# Side-chain swaps in a minibinder against a DUF1223 domain-containing protein

The starting design is a helical minibinder of 64 residues, modelled against a DUF1223 domain-containing protein from Puniceibacterium antarcticum. All structures and binding outcomes described here come from computation, and none has been measured.

Target sequence: MLFAAPVFAQQSPVVVELYTSQGCSSCPTADALLASLEDRDDVIPLALHVDYWDYIGWADKFAKPAFTARQQGYAVALENRSVYTPQMIVNGKHDVVGNRSKDVAALINAHKGAETFVTLQISRDGGRLSIRANSLREVGPTDIELVRYLPQASVMIERGENAGRTLPYSHIVKSWEVIGQWDGQGSFETSTPISGTDPVVVLVQGANYGPVFAAARLR

Starting binder sequence: QNEIKEEILKFIKRLMKKMGPGDRPIAEKYYKIISSSDLDDEEYDLLMNELMFDLYLARKKRKR

A model of the two together, with the target as the first chain:
């Protein structure tokens, strides 16, 4: 006879969202720090380019108003934090100035693996992505989010604070969509069409910019 | 550090040369704050971020 199933915290990669801009002179250090995480399986680094630096005279071609809006959503959810770059948000719960490498490393280590009650499995069969989630606890309303990113690009910056530099960028978010909602208990399954060869990330995130409970990636 | 402060002040001056009347008071506010301050690099970057976001909000307000 087995005793009650032990609560075994399943390892989920730590999601690091870097809010950045090609126009921001303090951002290249944070961009490089994010890039240093790209080969880790225990971290999913994602760079979101905001559009409020375009006034500097250089329009960041990776920037989208939706990414600025997402940053503003976190500002509200994290109790009226300011919107700034470079900003890293770890598992939707804690922010840190994105070029403070020791603080970023410490925050990632604090989040690794200890707190996840949600399991998430994804698989791809041709043009369809299958998503399965399960929770051993009630974690409340969640959004199921699909992210596509460009692994790497280099950009010659012609104007603004970084004028004259060719800068590398990694894990550049191209799209971030809510594809479903789940009440955060029991089992959840869905599938969605996907195209192209860009990497795939799925997040289970508490509604209204809450904690990231689980994430999964197909490189 | 004086190097970051001077570079930021130079950029704000360039922006102000091309600004309309709705944006120029915002840039002038931050120019005065930065020019009269003795801050570290992070604090200057934060002020630059505040300037960029305030200009962004002002532009969005005019487009709506």
């Amino acid at each position: 006879m087995l005793f009650a199933a032990p609560v075994f915290a399943q390892q989920s990669p730590v999601v690091v969202e870097l809010y950045t801009s090609q126009g921001c002179s303090s951002c290249p250090t944070a961009d490089a720090l994010l890039a240093s995480l790209e080969d880790r399986d225990d971290v999913i680094p994602l760079a979101l380019h905001v559009d409020y630096w375009d006034y500097i005279g250089w329009a960041d071609k990776f920037a989208k108003p939706a990414f600025t809006a997402r940053q503003q959503g976190y500002a509200v959810a994290l109790e009226n934090r300011s919107v700034y770059t470079p900003q890293m948000i770890v598992n939707g719960k804690h922010d840190v100035v994105g070029n403070r490498s020791k603080d970023v490393a410490a925050l990632i280590n604090a989040h690794k693996g200890a707190e996840t009650f949600v399991t998430l499995q994804i698989s791809r069969d041709g043009g369809r992505l299958s998503i399965r989630a399960n929770s051993l606890r009630e974690v409340g309303p969640t959004d199921i989010e699909l992210v596509r990113y460009l692994p790497q690009a280099s950009v010659m910056i012609e104007r603004g604070e970084n004028a004259g530099r060719t800068l590398p960028y990694s894990h550049i978010v191209k799209s971030w969509e809510v594809i479903g909602q789940w009440d955060g208990q029991g089992s959840f399954e869905t599938s969605t069409p996907i195209s192209g060869t860009d990497p795939v990330v799925v997040l289970v995130q508490g509604a209204n910019y809450g904690p990231v409970f689980a994430a999964a990636r197909l490189r | 550090q004086n190097e970051i402060k001077e570079e930021i002040l130079k950029f704000i001056k360039r922006l102000m040369k091309k600004m309309g009347p709705g944006d120029r008071p915002i840039a002038e506010k931050y120019y005065k704050i930065i020019s009269s301050s003795d801050l570290d690099d992070e604090e200057y970057d934060l002020l630059m971020n505040e300037l960029m976001f305030d200009l962004y909000l002002a532009r969005k307000k005019r487009k709506r």

The binder's third helix supplies most of the interface. Its Met48, Met52, Phe53 and Tyr56 lie against a largely aromatic surface around the target's Tyr52 and Trp53, and Tyr56 also hydrogen-bonds to the target's Asp51. Earlier in that helix, Leu46 and Asn49 meet the target loop bearing Tyr84 and Thr85, while Glu42 forms a salt bridge with the target's Arg100. The binder's Leu15, Met19, Asp23 and Leu55 gather around the target's Tyr55, and its Phe11 reaches the target's Gly160 and Glu161.

Each mutant is compared with the parent sequence, meaning the best design up to that point. Swap names always refer to binder positions.

## p.Asp45Asn

Asp45, in the binder's third helix, only grazes the target's Ser26. The predicted outcome of p.Asp45Asn for engagement of the target is essentially no change. Asparagine rests more fully against Ser26, but neither this contact nor the removal of the negative charge seems to matter much. The parent sequence keeps aspartate.

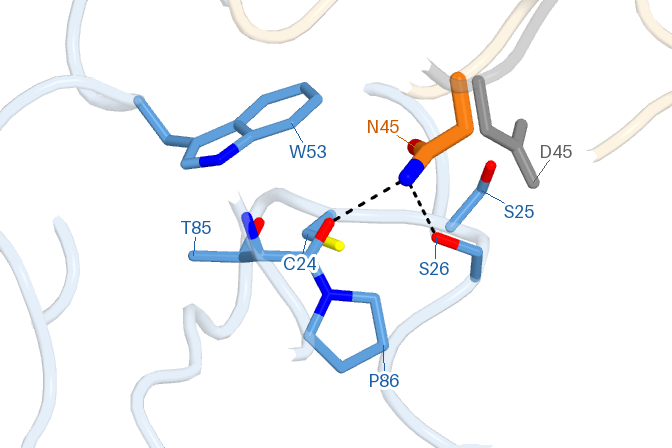
The p.Asp45Asn swap near the target's Ser25, Ser26 and Thr85, with the old side chain in gray, the new one in orange and target residues in blue. The close-ups each come from a single predicted structure, whose polar contacts are dashed; the description keeps to bonds found in a majority of the models.

## p.Met19Ile

Met19 lies in the loop after the binder's first helix and leans on the target's Tyr55. What p.Met19Ile produces in the model is weaker binding. Isoleucine makes no lasting contact with the target, and the binder's Asp23 also stops packing against Tyr55. A shorter, branched side chain probably cannot reach the ring as flexible methionine does. Methionine stays.

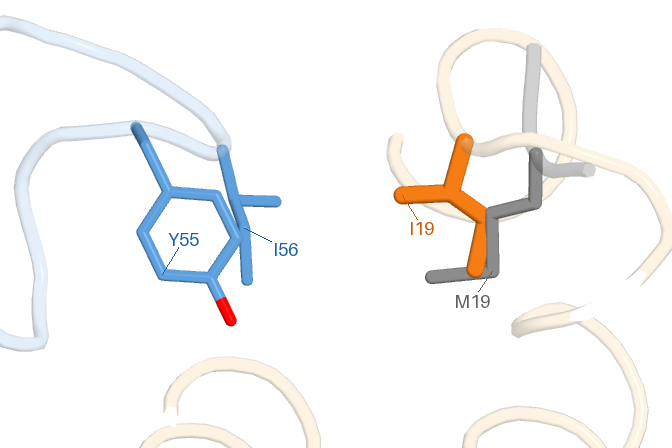
The p.Met19Ile swap beside the target's Tyr55 and Ile56.

## p.Phe53Asn

The binder's Phe53, in the third helix, sits among the target's Tyr52, Gln72 and Val83. There is reason to expect that p.Phe53Asn makes binding much weaker. The mutant cannot be placed reliably on the target, so its contacts cannot be read. A small polar amide is presumably a poor substitute for a ring that covers nonpolar surface, and the swap is dropped.

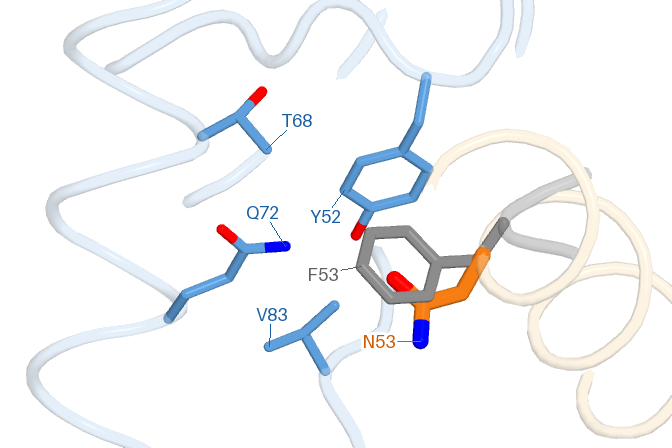
The p.Phe53Asn swap with the target's Tyr52, Thr68, Gln72 and Val83.

## p.Phe53Arg

This mutant puts a long, positively charged side chain where the binder's Phe53 meets the target's Tyr52, Gln72 and Val83. By prediction, p.Phe53Arg strongly disfavors complex formation. Again no dependable binding arrangement emerges. Length evidently does not make up for the ring, and shielding a charge from water here is probably costly. Phenylalanine remains.

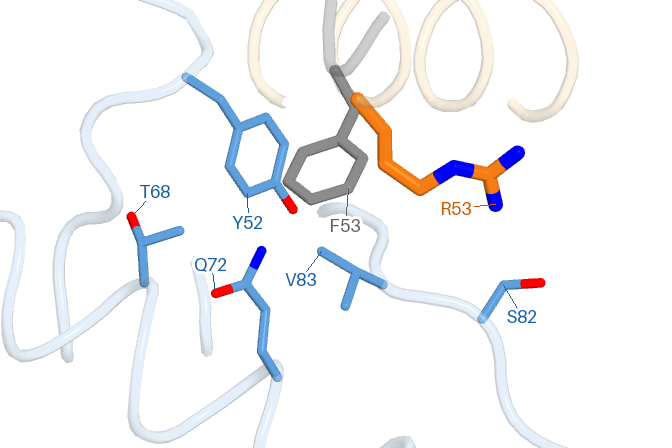
The p.Phe53Arg swap with the target's Tyr52, Gln72, Ser82 and Val83.

## p.Met48Glu

Met48, in the binder's third helix, rests on the target's Trp53. In the model, p.Met48Glu appears to improve binding to the target. Glutamate keeps the Trp53 contact but brings its negative charge close to the target's Glu161, which would ordinarily be unfavorable. The contacts therefore do not explain the gain, although a partly exposed position might suit a polar tip. This mutant becomes the parent sequence.

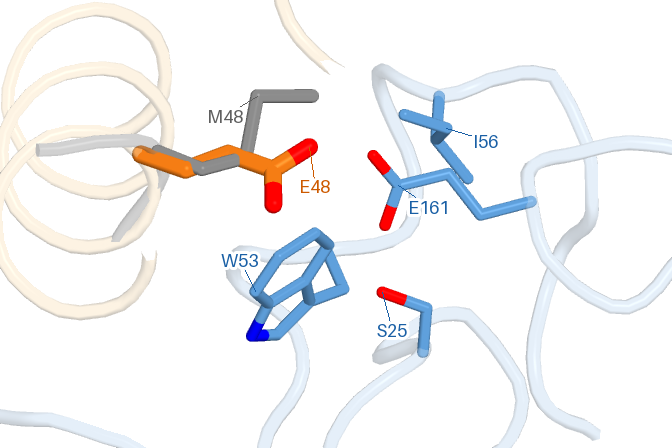
The p.Met48Glu swap near the target's Ser25, Trp53 and Glu161.

## p.Met52Phe

One helical turn further along, the binder's Met52 touches the target's Trp53 and Ile56. The computed outcome of p.Met52Phe for engagement of the target is a loss. Phenylalanine keeps those neighbors and also reaches the target's Tyr55, so a wider contact does not guarantee a better fit. The rigid ring may be harder to accommodate in these surroundings. The swap is not kept.

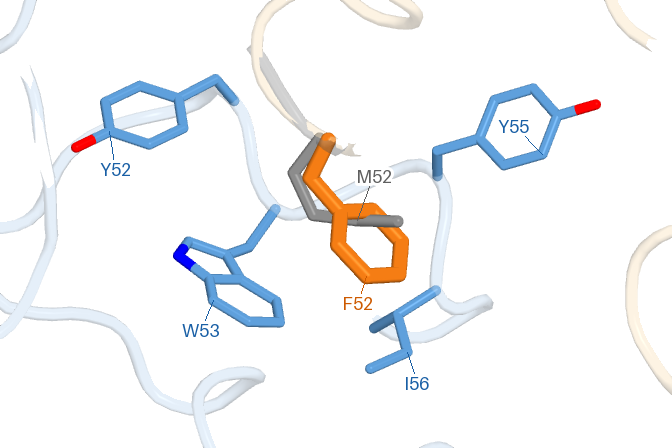
The p.Met52Phe swap among the target's Tyr52, Trp53, Tyr55 and Ile56.

## p.Met52Tyr

Here a ring bearing a hydroxyl replaces the binder's Met52, against the target's Trp53 and Ile56. What p.Met52Tyr is predicted to produce is weaker binding. Tyrosine retains that packing and hydrogen-bonds to the target's Glu161, but the binder's Leu15 loses touch with the target's Tyr55. The added bulk may disturb neighboring packing by more than the new bond repays. The parent sequence is unchanged.

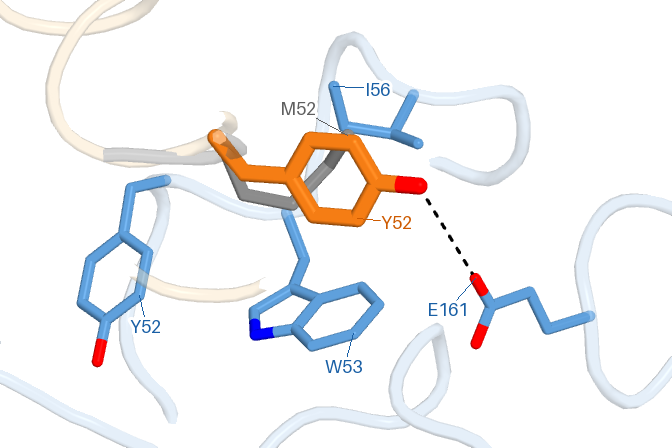
The p.Met52Tyr swap with the target's Trp53, Ile56 and Glu161.

## p.Phe53Leu

Leucine offers a smaller hydrophobic side chain where the binder's Phe53 contacts the target's Tyr52, Gln72 and Val83. There is reason to expect that p.Phe53Leu makes binding weaker. Leucine still meets Tyr52 and Val83 but falls short of Gln72. The penalty is milder than with asparagine or arginine, suggesting that the site needs nonpolar character and is better filled by a full ring. Phenylalanine is retained.

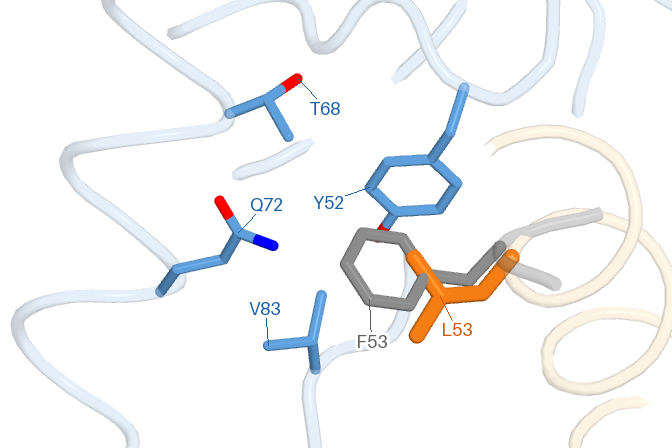
The p.Phe53Leu swap with the target's Tyr52, Gln72 and Val83.

## p.Met52Lys

Lysine is flexible and unbranched like the binder's Met52, which touches the target's Trp53 and Ile56, but it ends in a charge. The model indicates that p.Met52Lys strongly disfavors complex formation. It yields no trustworthy placement of the binder. The likely cause is the cost of burying an ammonium group among hydrophobic side chains, and the swap is discarded.

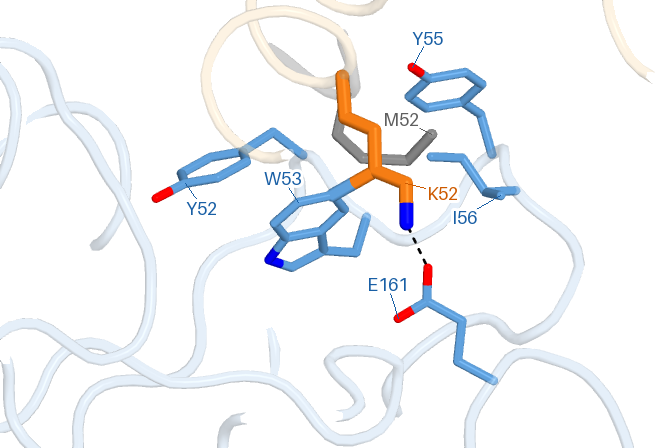
The p.Met52Lys swap near the target's Trp53, Tyr55, Ile56 and Glu161.

## p.Phe11Leu

In the current parent sequence, Phe11 of the binder's first helix contacts the target's Ile56 and Glu161. In the prediction, p.Phe11Leu appears to improve binding to the target. Leucine touches the same residues, so the contacts alone give no explanation. The smaller side chain may settle more easily between binder and target. This mutant, carrying Leu11 and Glu48, becomes the parent sequence.

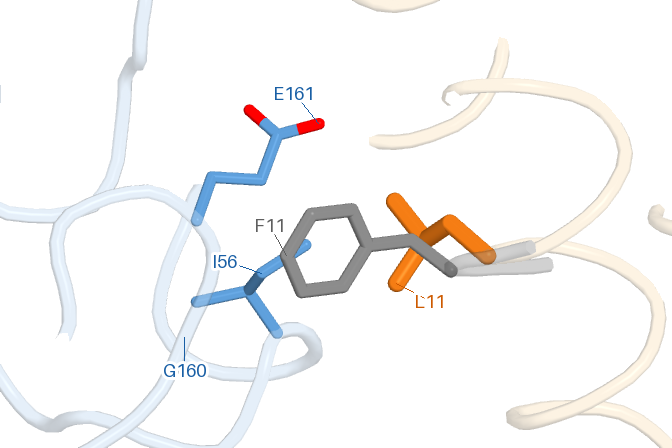
The p.Phe11Leu swap beside the target's Ile56, Gly160 and Glu161.

## p.Leu15Arg

Leu15, also in the binder's first helix, lies against the target's Tyr55. The modelled outcome of p.Leu15Arg for engagement of the target is a loss. Arginine exchanges that packing for a hydrogen bond to the Tyr55 backbone, while the binder's Met52 gains contact with the target's Tyr52. Nonpolar cover for Tyr55 seems to be worth more than these additions. Leucine stays.

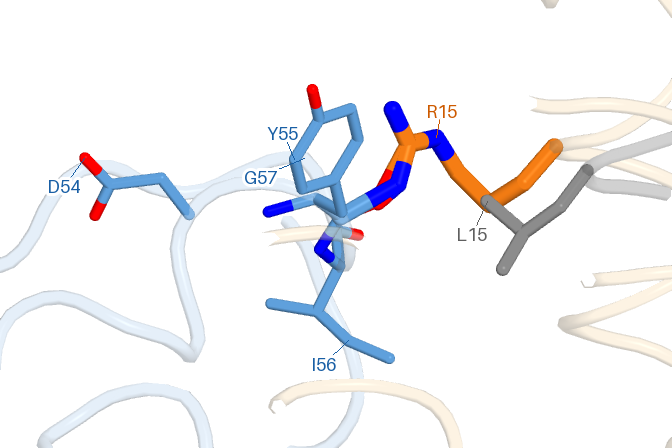
The p.Leu15Arg swap near the target's Asp54, Tyr55 and Ile56.

## p.Met52Phe in the Leu11 background

With leucine at binder position 11, Met52 has the target's Trp53 as its steady partner. What p.Met52Phe now produces in the model is essentially unaltered binding. The ring again touches the target's Trp53, Tyr55 and Ile56. The two backgrounds differ only at position 11, so the smaller leucine may leave room that Phe11 denied. A swap's effect can thus depend on the rest of the binder. With no gain, methionine is kept.

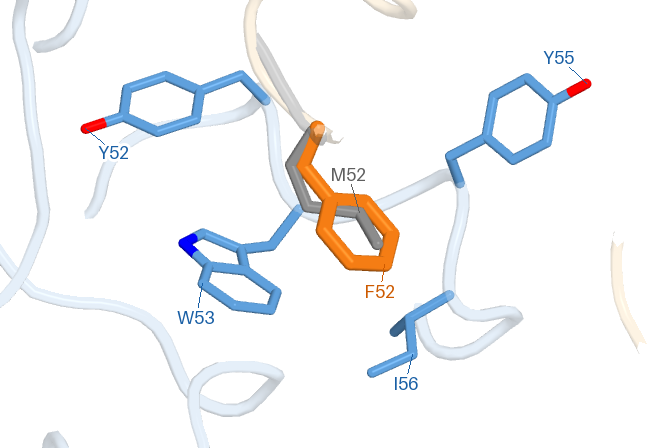
The p.Met52Phe swap in the Leu11 background, with the target's Trp53, Tyr55 and Ile56.

## p.Met19Tyr

This mutant places an aromatic side chain in the binder loop where Met19 leans on the target's Tyr55. There is reason to expect that p.Met19Tyr makes binding weaker. The new tyrosine hydrogen-bonds to the Tyr55 backbone instead of packing against the residue. Although the binder's Met52 gains the target's Ile56, its Leu11 loses the target's Ile56 and Glu161, and its Leu15 loses Tyr55. Like isoleucine, tyrosine seems unable to reproduce methionine's fit, and it is not adopted.

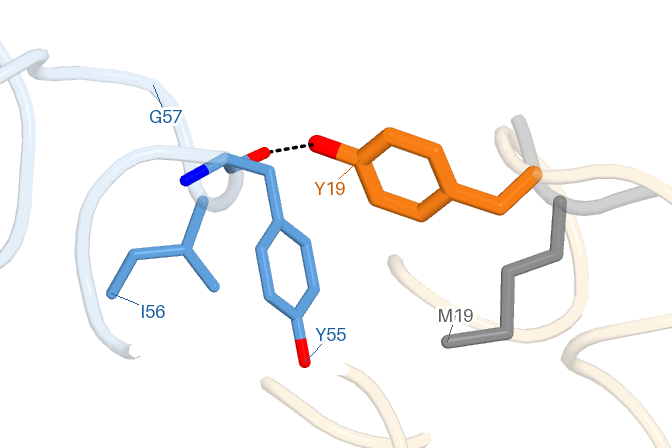
The p.Met19Tyr swap beside the target's Tyr55, Ile56 and Gly57.

## p.Asp23Ala

Asp23, in the binder's second helix, both touches the target's Tyr55 and hydrogen-bonds to it. According to the model, p.Asp23Ala likely disfavors complex formation. Alanine cannot make the bond and only brushes the tyrosine, while the binder's Leu11 loses contact with the target's Glu161. The carboxylate probably helps hold this side of the binder in position. Aspartate remains.

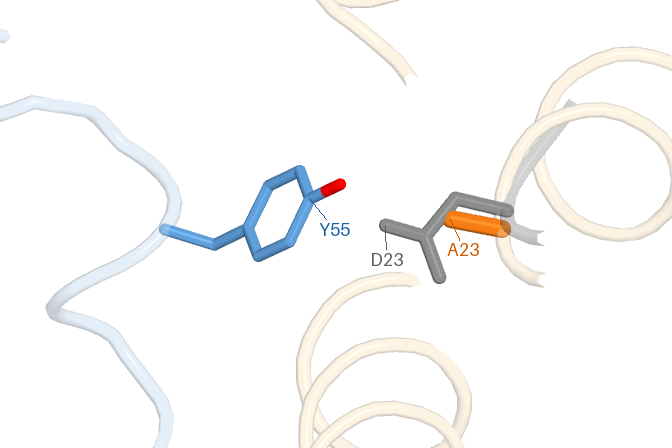
The p.Asp23Ala swap next to the target's Tyr55.

## p.Met52Leu

Leucine is close in size to the binder's Met52, which rests on the target's Trp53, but it is branched. In the computed complex, p.Met52Leu appears to impair binding to the target. Leucine touches the target's Trp53 and Ile56, yet the binder's Leu11 loses the target's Glu161 and its Asn49 no longer packs against the target's Thr85. Taken together, the swaps here suggest that an uncharged, pliable chain fits most easily. Methionine stays.

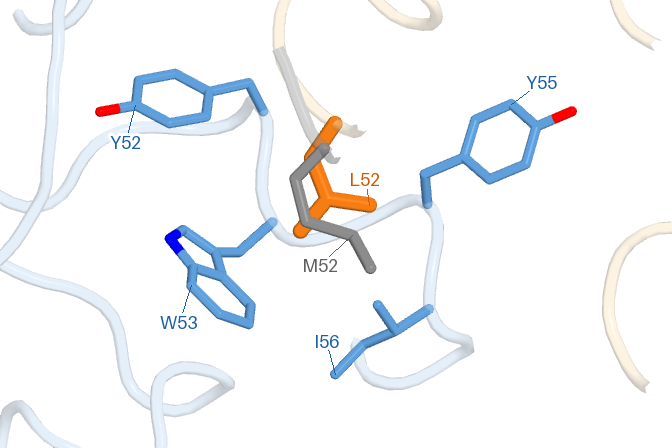
The p.Met52Leu swap among the target's Tyr52, Trp53 and Ile56.

## p.Glu48Lys

This swap reverses the charge of the binder's Glu48, which lies on the target's Trp53 and near its Glu161. The predicted outcome of p.Glu48Lys for engagement of the target is little or no change. Lysine keeps the Trp53 contact, forms a salt bridge with Glu161 and hydrogen-bonds to the target's Ser25. The binder's Asp45 gains a hydrogen bond to the target's Ser26 and its Met52 reaches the target's Ile56, but its Leu11 loses Glu161.

These changes may offset one another, or the sign of the charge may matter little, since exposed salt bridges often contribute only weakly. The parent sequence keeps glutamate.

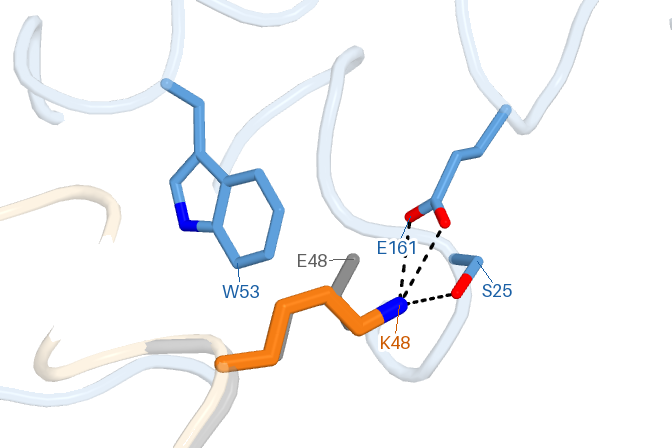
The p.Glu48Lys swap with the target's Ser25, Trp53 and Glu161.

## p.Asn49Ser

Asn49, in the binder's third helix, touches the target's Tyr84 and Thr85 and hydrogen-bonds to both the backbone and side chain of Thr85. What p.Asn49Ser is predicted to produce is tighter binding. Serine gives up the packing against Thr85 but preserves the hydrogen bonding and the Tyr84 contact. The binder's Leu46 now reaches the target's Val97, and its Met52 reaches the target's Tyr52. A shorter side chain making the same bonds may let the helix settle closer. The swap is carried forward.

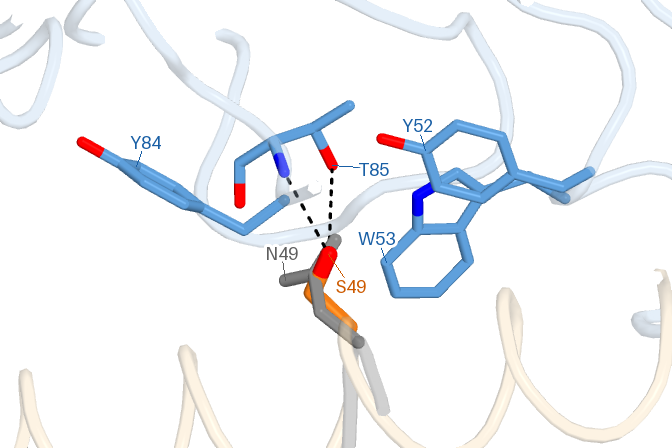
The p.Asn49Ser swap with the target's Tyr52, Trp53, Tyr84 and Thr85.

## The final design

The best design combines p.Phe11Leu, p.Met48Glu and p.Asn49Ser. It is predicted to bind far better than the starting design, and its interface is modelled with confidence.

Final binder sequence: QNEIKEEILKLIKRLMKKMGPGDRPIAEKYYKIISSSDLDDEEYDLLESELMFDLYLARKKRKR

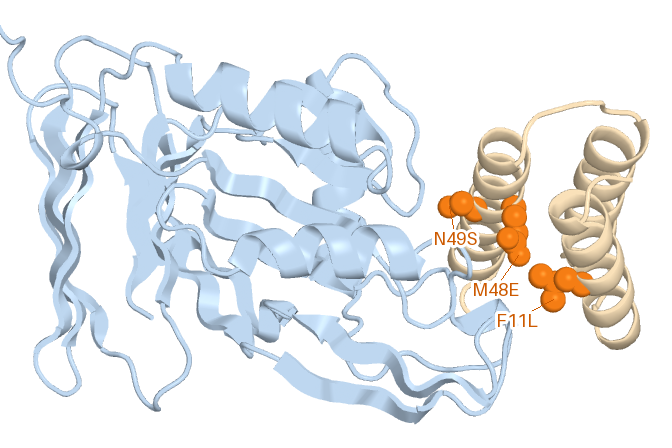
The whole final complex, with the target in pale blue, the binder in pale orange and the side chains that differ from the start as orange spheres.

## What this target wants from a binder

The predictions favor a hydrophobic center on the binder's third helix: phenylalanine at position 53, against the target's Tyr52, Gln72 and Val83, and flexible methionine at 52, against its Tyr52 and Trp53. Around the target's Tyr55, they favor leucine at binder position 15, methionine at 19 and a hydrogen-bonding aspartate at 23.

Smaller side chains are preferred at two binder positions: leucine over phenylalanine at 11, and serine over asparagine at 49, where bonding to the target's Thr85 is preserved. Position 48 does well with a long side chain of either charge lying on the target's Trp53, and 45 accepts aspartate or asparagine. The binder's Glu42, Leu46, Leu55 and Tyr56 contact the target in both the starting and final designs, but their importance is untested.

The predictions weigh most heavily against a positive charge at binder position 52 or 53 and a small polar residue at 53. They also discourage giving up nonpolar packing for a new hydrogen bond, as at positions 15 and 19, or counting on extra bulk at 52 to improve the fit.